# A nanobody against an Erwiniaceae lysozyme

One phenylalanine, projecting from a helix of this Erwiniaceae lysozyme, meets all three CDR loops of the starting nanobody and its framework as well. The structures and binding effects described here are inferred by computation, and none has been observed experimentally.

Target sequence: MGYGYLIRNASEFEEYKNGISVTQADSLFRKVLVMYENAVKKFVKVNLTQSQFDALTILCYNIGIGNDSRGFGGSTVVKIINGESTGNLDSAWKAWNKSQGSVSSGLMKRRETELKIYYKADYTRL

Starting nanobody: QVQLQESGGGLVQPGGSLRLSCIASGRTLSTFAMGWFRQVPGKERTFVSGIEWREGNTYYVNSVKGRFTISRDRAKNTVYLQMNSLKPEDTAVYYCAAFLIIRSPFYWGQGTQVTVSS

Computed backbone of the complex, before any changes:
């Protein structure tokens, strides 16, 4: 579904013979975004507030959708939220902080920003 | 909160090339895609090309595919549009745009003029 959807979205932009308006471009890009939102709905089995959903969607985008064993879907973050693992959610979230094997201060700042949204609905750093 | 600054516009002959750049600053952490729109006086702004920031998938309107190439340098927060085989109908103001993943409209730059004329 997601893989074929991405290929189809690229083709869809090219089908507009008379140009693509701002509104049409917005709709096309939102179709691409939907796959990350759907991944959150698929893997997270508990009710979420809007800010929790938004934070998880951003995390999913940044670390990749994955599957039951990799990426967002296989993450300790998802397992803790679902009640399938114990541990500190903050630490599990912040563990997604490496680029090329080294801790990235940029990725750490991203994780911190996402957690402010998750816990406090604080979008001011976004 | 995202600020976009375009450069690289100018006057060029048909068949010529230009390279547009757009540097993003401010809070860019939720940028899903960046790209380019263009506008001719009296008409609405229309999409030219876009690129997904993380995955690098590219998108083109049919009239520019094969002639224009979009790319990005994530370290520099910059998106580029290489425009080859330019035609008079490519004459427009080109606007850089950022599409954010959550709860934002498009963010826009100030625009850069491209004029293709003999």
């Amino acid at each position: 579904m997601g893989y074929g959807y991405l290929i189809r979205n690229a083709s869809e932009f090219e089908e507009y013979k008379n140009g693509i308006s701002v509104t049409q471009a917005d709709s096309l890009f939102r179709k691409v975004l939907v796959m990350y939102e759907n991944a959150v709905k698929k893997f997270v089995k508990v009710n979420l507030t809007q800010s929790q959903f938004d934070a998880l969607t951003i995390l999913c985008y940044n670390i990749g959708i994955g599957n039951d064993s990799r990426g967002f879907g296989g993450s300790t973050v998802v397992k803790i939220i679902n009640g399938e693992s114990t541990g500190n959610l903050d630490s599990a979230w912040k563990a997604w902080n490496k680029s090329q094997g080294s801790v990235s201060s940029g990725l750490m700042k991203r994780r911190e920003t996402e957690l402010k949204i998750y816990y406090k609905a604080d979008y001011t750093r976004l | 909160q995202v600020q976009l600054q375009e450069s690289g516009g100018g006057l060029v002959q048909p068949g010529g090339s230009l390279r547009l750049s757009c540097i993003a600053s401010g809070r860019t952490l939720s940028t899903f895609a960046m790209g380019w729109f263009r506008q001719v006086p009296g008409k609405e702004r229309t999409f030219v090309s876009g690129i997904e920031w993380r995955e690098g998938n590219t998108y083109y309107v049919n009239s520019v595919k094969g002639r224009f190439t979009i790319s990005r340098d994530r370290a520099k927060n910059t998106v580029y549009l290489q425009m080859n085989s330019l035609k008079p109908e490519d004459t427009a103001v080109y606007y850089c745009a950022a599409f954010l993943i959550i709860r934002s409209p498009f963010y826009w730059g100030q625009g850069t003029q491209v004029t293709v004329s003999s």

Numbering is sequential along each chain rather than by an antibody scheme, and residues are the nanobody's unless assigned to the target. Each mutant is compared with the parent sequence, meaning the best design so far.

## Mutant 1: Leu29Tyr + Glu52Leu + Asn57Asp

This mutant is predicted to bind about as well as the parent sequence, which stays. In CDR1, Tyr29 keeps leucine's contact with target Arg110 and adds a hydrogen bond to target Glu114. In CDR2, Leu52 settles against target Phe29 and Val32, and Asp57 against target Leu6. Lost packing by Arg54 and Phe99 may offset these gains.

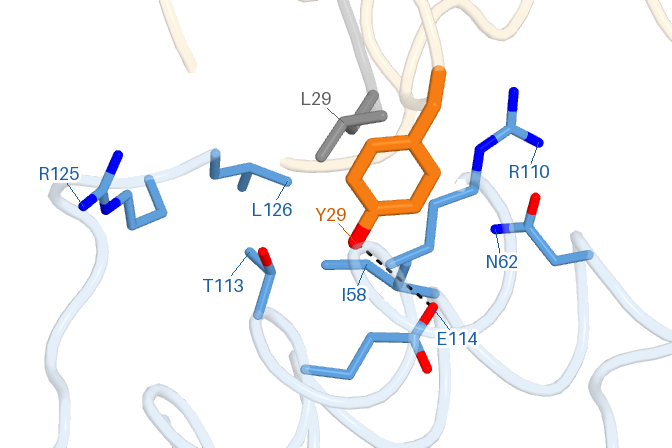
Leu29Tyr, old side chain gray and new orange, with target residues including Arg110 and Glu114 in blue. The close-ups each come from a single predicted structure, whose polar contacts are dashed; only those that persist from model to model count as bonds in the text.

## Mutant 2: Leu29Phe + Glu55Asp + Asn57Lys

Predicted binding is essentially unchanged, and the edits are dropped. Phe29 extends to target Arg125 and Leu126, while the edited CDR2 residues hardly engage. A second aromatic ring without benefit suggests that leucine is large enough at position 29.

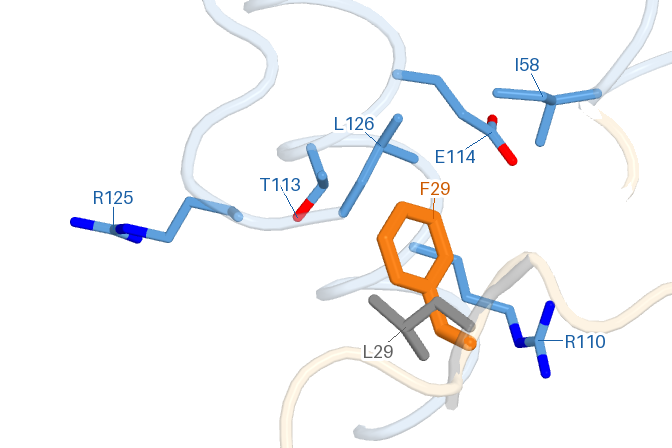
Leu29Phe beside target Arg110, Thr113, Arg125 and Leu126.

## Mutant 3: Ile101Leu + Ile102Phe + Arg103His

These CDR3 edits are expected to neither help nor hurt, so the parent sequence stands. Leu101 holds target Leu33 but releases target Ile58 and Tyr61. Phe102, despite its bulk, meets the same residues as isoleucine, and His103 finds no lasting partner.

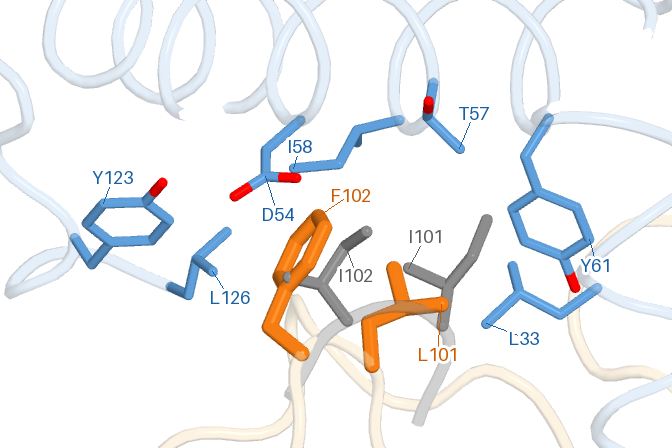
Ile101Leu and Ile102Phe with target Leu33, Asp54, Ile58 and Tyr61.

## Mutant 4: Phe32Gly + Phe99Ala

The pair is predicted to destabilize the complex and is discarded. Phe32 in CDR1 covers target Val32, Leu33, Tyr36 and Tyr61, whereas glycine keeps only a backbone hydrogen bond. In CDR3, Ala99 still reaches target Phe29 but loses target Asp26 and Arg30. Either truncation could leave too little surface buried.

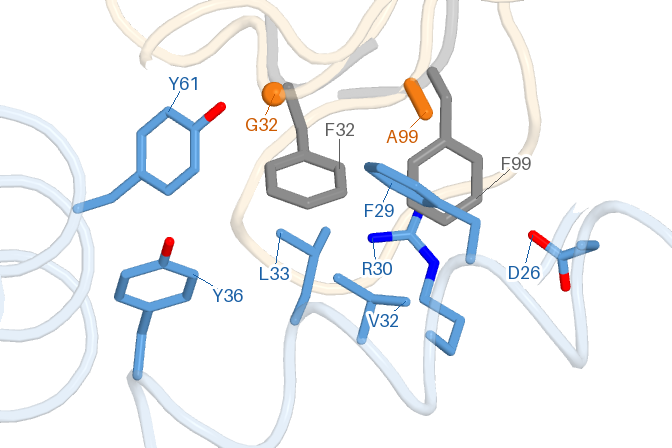
Phe32Gly and Phe99Ala with target Phe29, Arg30, Leu33 and Tyr61.

## Mutant 5: Gly50Tyr + Asn57Leu

This mutant is predicted to bind worse and is set aside. Both CDR2 residues gain contacts, Tyr50 with target Phe13 and Phe29, and Leu57 with target Leu6. However, Phe32 loses target Leu33 and Tyr36, and framework Phe47 loses target Ala25, so the added bulk may disturb the existing fit.

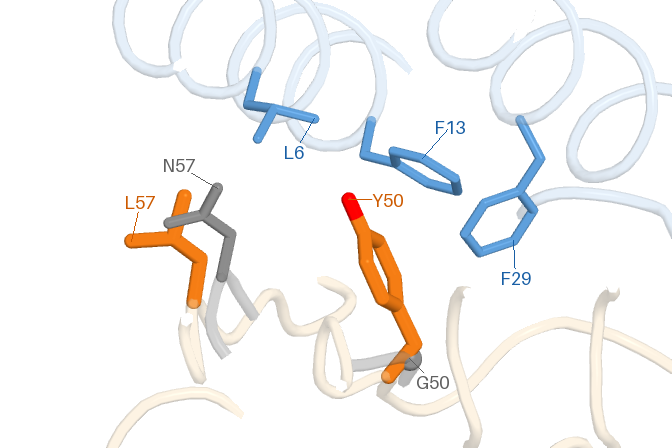
Gly50Tyr and Asn57Leu with target Leu6, Phe13 and Phe29.

## Mutant 6: Ser30Ile + Pro105Arg

Together these edits are predicted to stabilize the complex, and both enter the parent sequence. Where serine meets only target Leu126, Ile30 in CDR1 also reaches target Ile58, plausibly suiting that aliphatic patch better. Arg105 in CDR3 merely grazes target Asp26, although their charges are complementary. Either edit could contribute.

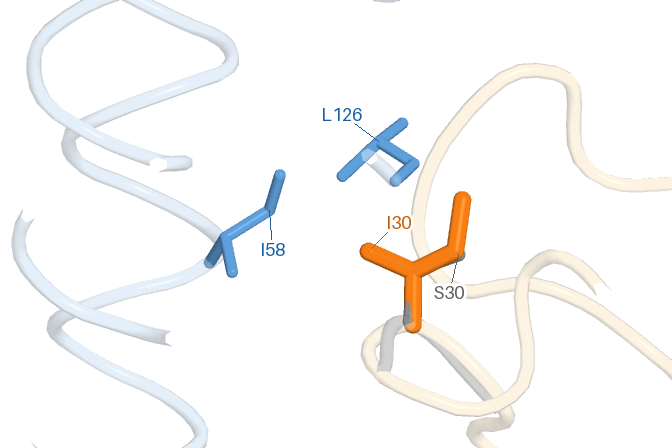
Ser30Ile with target Ile58 and Leu126.

## Mutant 7: Asn57Tyr + Ile102Pro

The combination is expected to hurt and is not kept. Tyr57 gains a hydrogen bond to target Arg8, and Pro102 retains isoleucine's partners. Meanwhile, CDR1 loses a backbone hydrogen bond from Leu29 to target Arg110. Proline may also strain CDR3, but the contacts do not settle the cause.

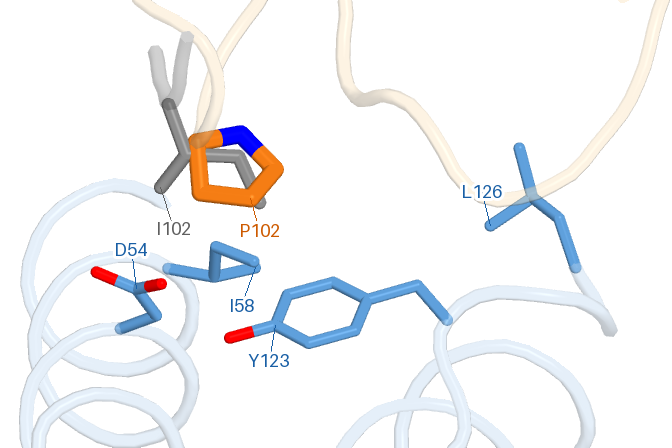
Ile102Pro with target Asp54, Ile58, Tyr123 and Leu126.

## Mutant 8: Phe32Leu + Asn57Lys

No real change in binding is predicted, and the parent sequence stays. Leu32 covers the same hydrophobic patch as phenylalanine, though without the backbone hydrogen bond to target Tyr61, so the ring appears dispensable. Lys57, like asparagine, has no stable contact.

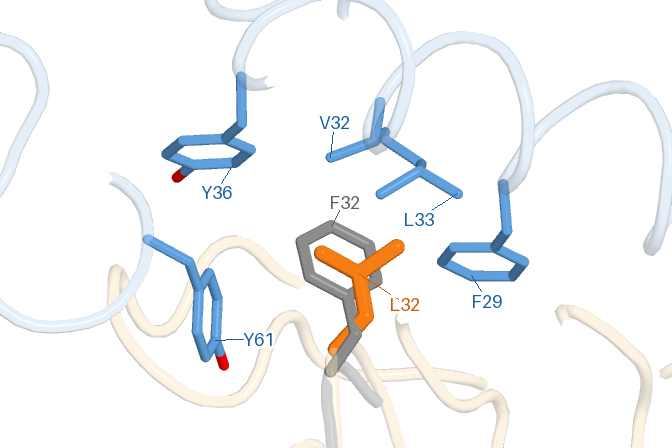
Phe32Leu with target Val32, Leu33, Tyr36 and Tyr61.

## Mutant 9: Ile30Ser + Asn57Lys + Ser104Ala

This mutant is predicted to bind worse and goes no further. Restoring Ser30 gives up target Ile58, while Lys57 gains contact with target Leu6 and Ala104, in CDR3, leans on target Arg30. Losing the isoleucine is the likeliest cause, consistent with mutant 6, though it is not tested alone.

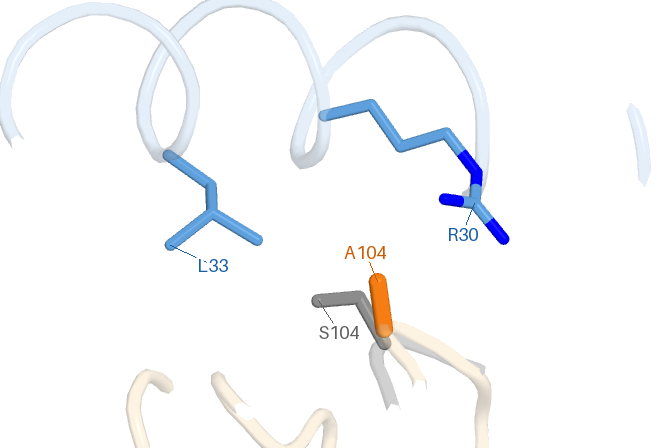
Ser104Ala with target Arg30 and Leu33.

## Mutant 10: Thr31Ile + Phe32Leu

Binding is expected to stay about level, so neither edit is taken up here. Leu32 again preserves the hydrophobic contacts, and the backbone hydrogen bond to target Tyr61 now comes from neighbouring Ile31. That bond makes no direct use of the new side chain.

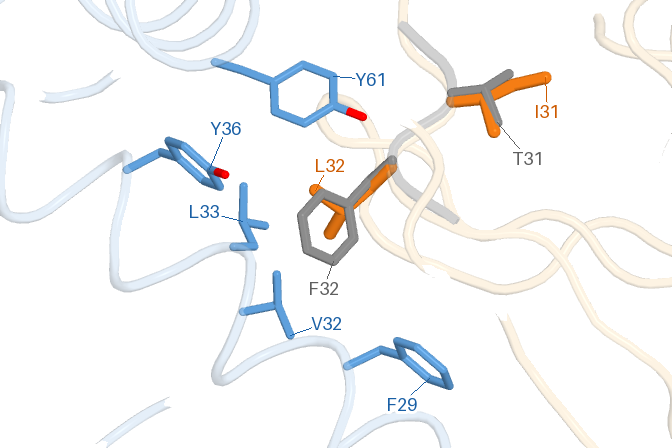
Thr31Ile and Phe32Leu with target Val32, Leu33, Tyr36 and Tyr61.

## Mutant 11: Arg54Phe + Ser104Gln

These edits are predicted to destabilize the complex and are dropped. Arg54 in CDR2 hydrogen-bonds to the backbone of target Tyr61 and Asn62. Phenylalanine has no side-chain donor and simply rests against target Tyr61. That loss probably outweighs the hydrogen bonds Gln104 makes to target Arg30 and Glu37.

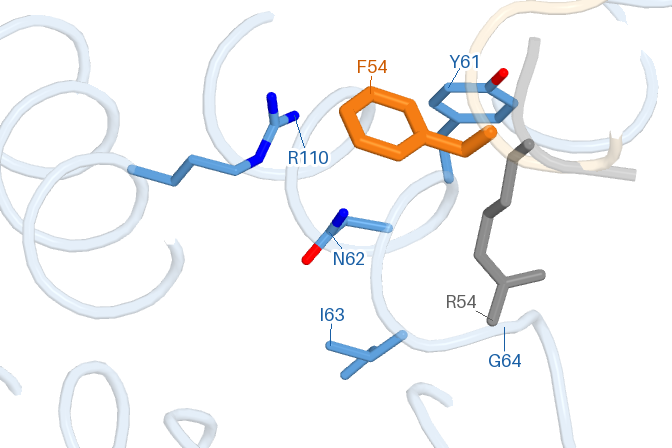
Arg54Phe with target Tyr61, Asn62, Ile63 and Gly64.

## Mutant 12: Thr58Tyr + Tyr59Asp + Ile101Ser

This mutant is predicted to bind far worse and is rejected. It cannot be placed reliably on the target, so only the old contacts offer clues. Thr58 in CDR2 has no steady partner, but Tyr59 covers target Phe29, and Ile101 meets target Leu33 and Tyr61. Small polar replacements would presumably suit those surfaces poorly.

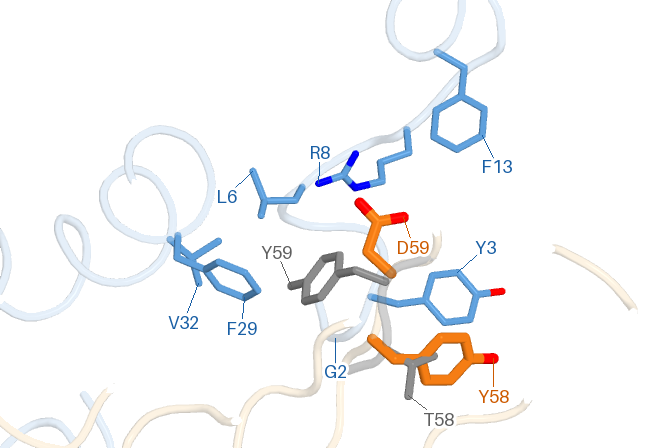
Thr58Tyr and Tyr59Asp laid onto the earlier design's pose, with target Leu6, Phe13 and Phe29.

## Mutant 13: Phe32Leu + Asn57Lys + Ser104Ala

This mutant is predicted to bind better and becomes the parent sequence. Leu32 trades target Tyr36 for target Phe29 and keeps the backbone hydrogen bond to target Tyr61, while Lys57 stays unengaged. Only Ser104Ala separates it from mutant 8, so alanine appears to tip the balance in this background. Its contacts do not show why, since it makes the same backbone hydrogen bond to target Arg30 as serine.

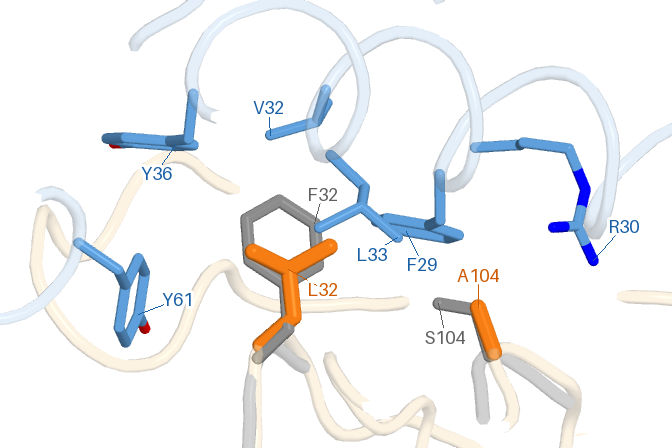
Phe32Leu and Ser104Ala with target Phe29, Arg30, Leu33 and Tyr61.

## Mutant 14: Thr31Ile + Glu55Asp + Arg103Gly

The set is expected to hurt and is left behind. Contacts at the edited positions change little, but the nanobody shifts: Leu29 leaves target Arg110 and Thr113, and Ile30 leaves target Leu126. The first two edits are tolerated in earlier combinations, so glycine loosening CDR3 is a reasonable guess.

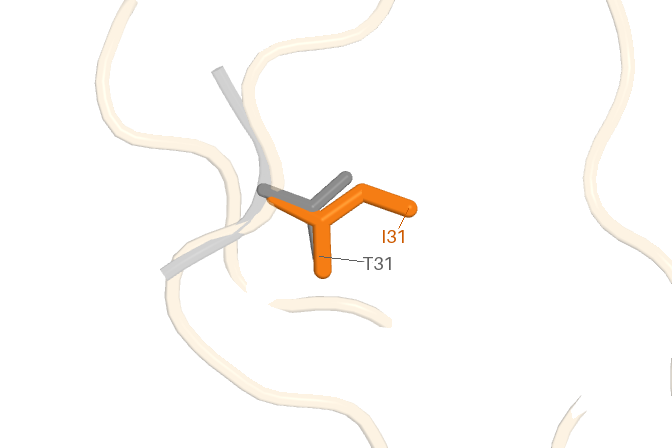
Thr31Ile, with no target residue near enough to draw.

## Mutant 15: Arg27Gly + Leu32Arg + Tyr59Phe

These edits are predicted to destabilize the complex severely, and none is kept. Arg32 brings a charge into the hydrophobic patch, losing target Phe29 and Leu33 and the hydrogen bond to target Tyr61. That seems the likeliest problem, but Phe59 also abandons target Leu28 and Phe29 for target Ile7. In CDR1, Gly27 swaps packing against target Leu126 for a backbone hydrogen bond.

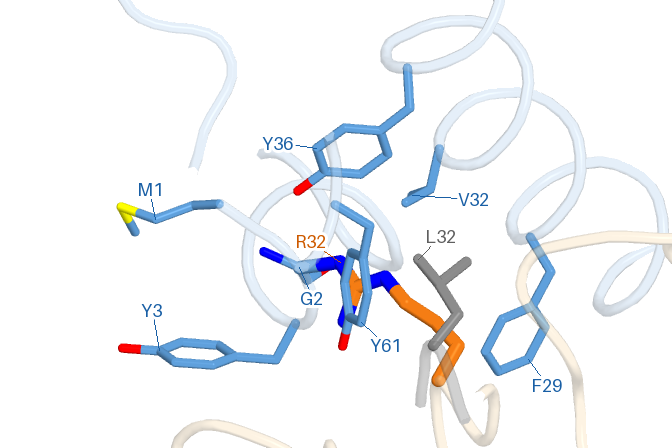
Leu32Arg with target Phe29, Val32, Tyr36 and Tyr61.

## Mutant 16: Ala33Gly + Ile101Leu

This mutant is predicted to bind far worse, so the parent sequence stands. Without its methyl group, position 33 in CDR1 only brushes target Phe29, and Tyr59 loses that ring too. Leu101 keeps isoleucine's partners and is tolerated in mutant 3. This points toward the glycine, through lost packing or added flexibility, without isolating it.

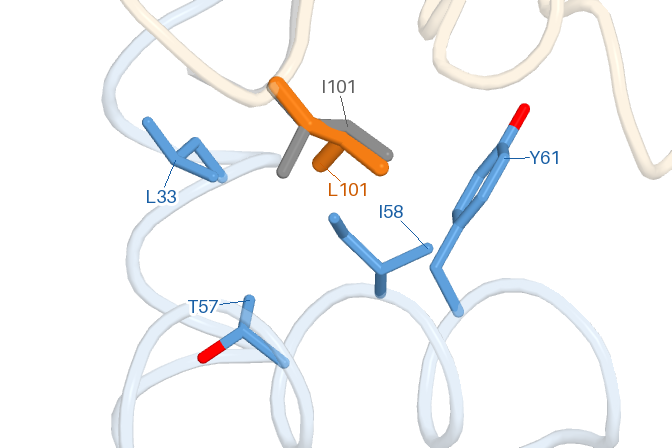
Ile101Leu with target Leu33, Thr57, Ile58 and Tyr61.

## The final design

The best design is mutant 13, which carries Ser30Ile + Phe32Leu + Asn57Lys + Ser104Ala + Pro105Arg. It is predicted to bind far better than the starting nanobody, with a confidently modelled interface.

Final sequence: QVQLQESGGGLVQPGGSLRLSCIASGRTLITLAMGWFRQVPGKERTFVSGIEWREGKTYYVNSVKGRFTISRDRAKNTVYLQMNSLKPEDTAVYYCAAFLIIRARFYWGQGTQVTVSS

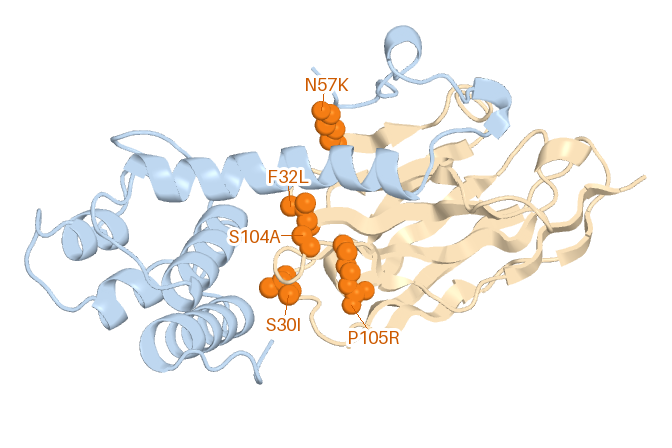
The whole final complex, target pale blue and nanobody pale orange, with side chains that differ from the start as orange spheres.

## What this target wants

The predictions favor a close hydrophobic fit over target Phe29, Val32, Leu33 and Tyr61. That means leucine or phenylalanine at nanobody position 32, alanine at 33, aromatic rings at 59 and 99, and an aliphatic side chain at 101. Framework Phe37, Phe47 and Trp108, never varied here, extend the cover over target Ile20, Val22 and Ala25.

Around that core, the predictions favor Ile30 against target Ile58 and Leu126, Arg54 as a hydrogen-bond donor to the target backbone, and a small Ala104 beside target Arg30. Most of these preferences are inferred from combined edits.

Larger rings at 29 and 102 bring no predicted gain. The changes to avoid are charge at 32, small polar residues at 59 and 101, truncation at 32, 33 or 99, bulk at 50, and probably proline at 102 or glycine at 103. New contacts are not expected to help when they cost the fit at the core.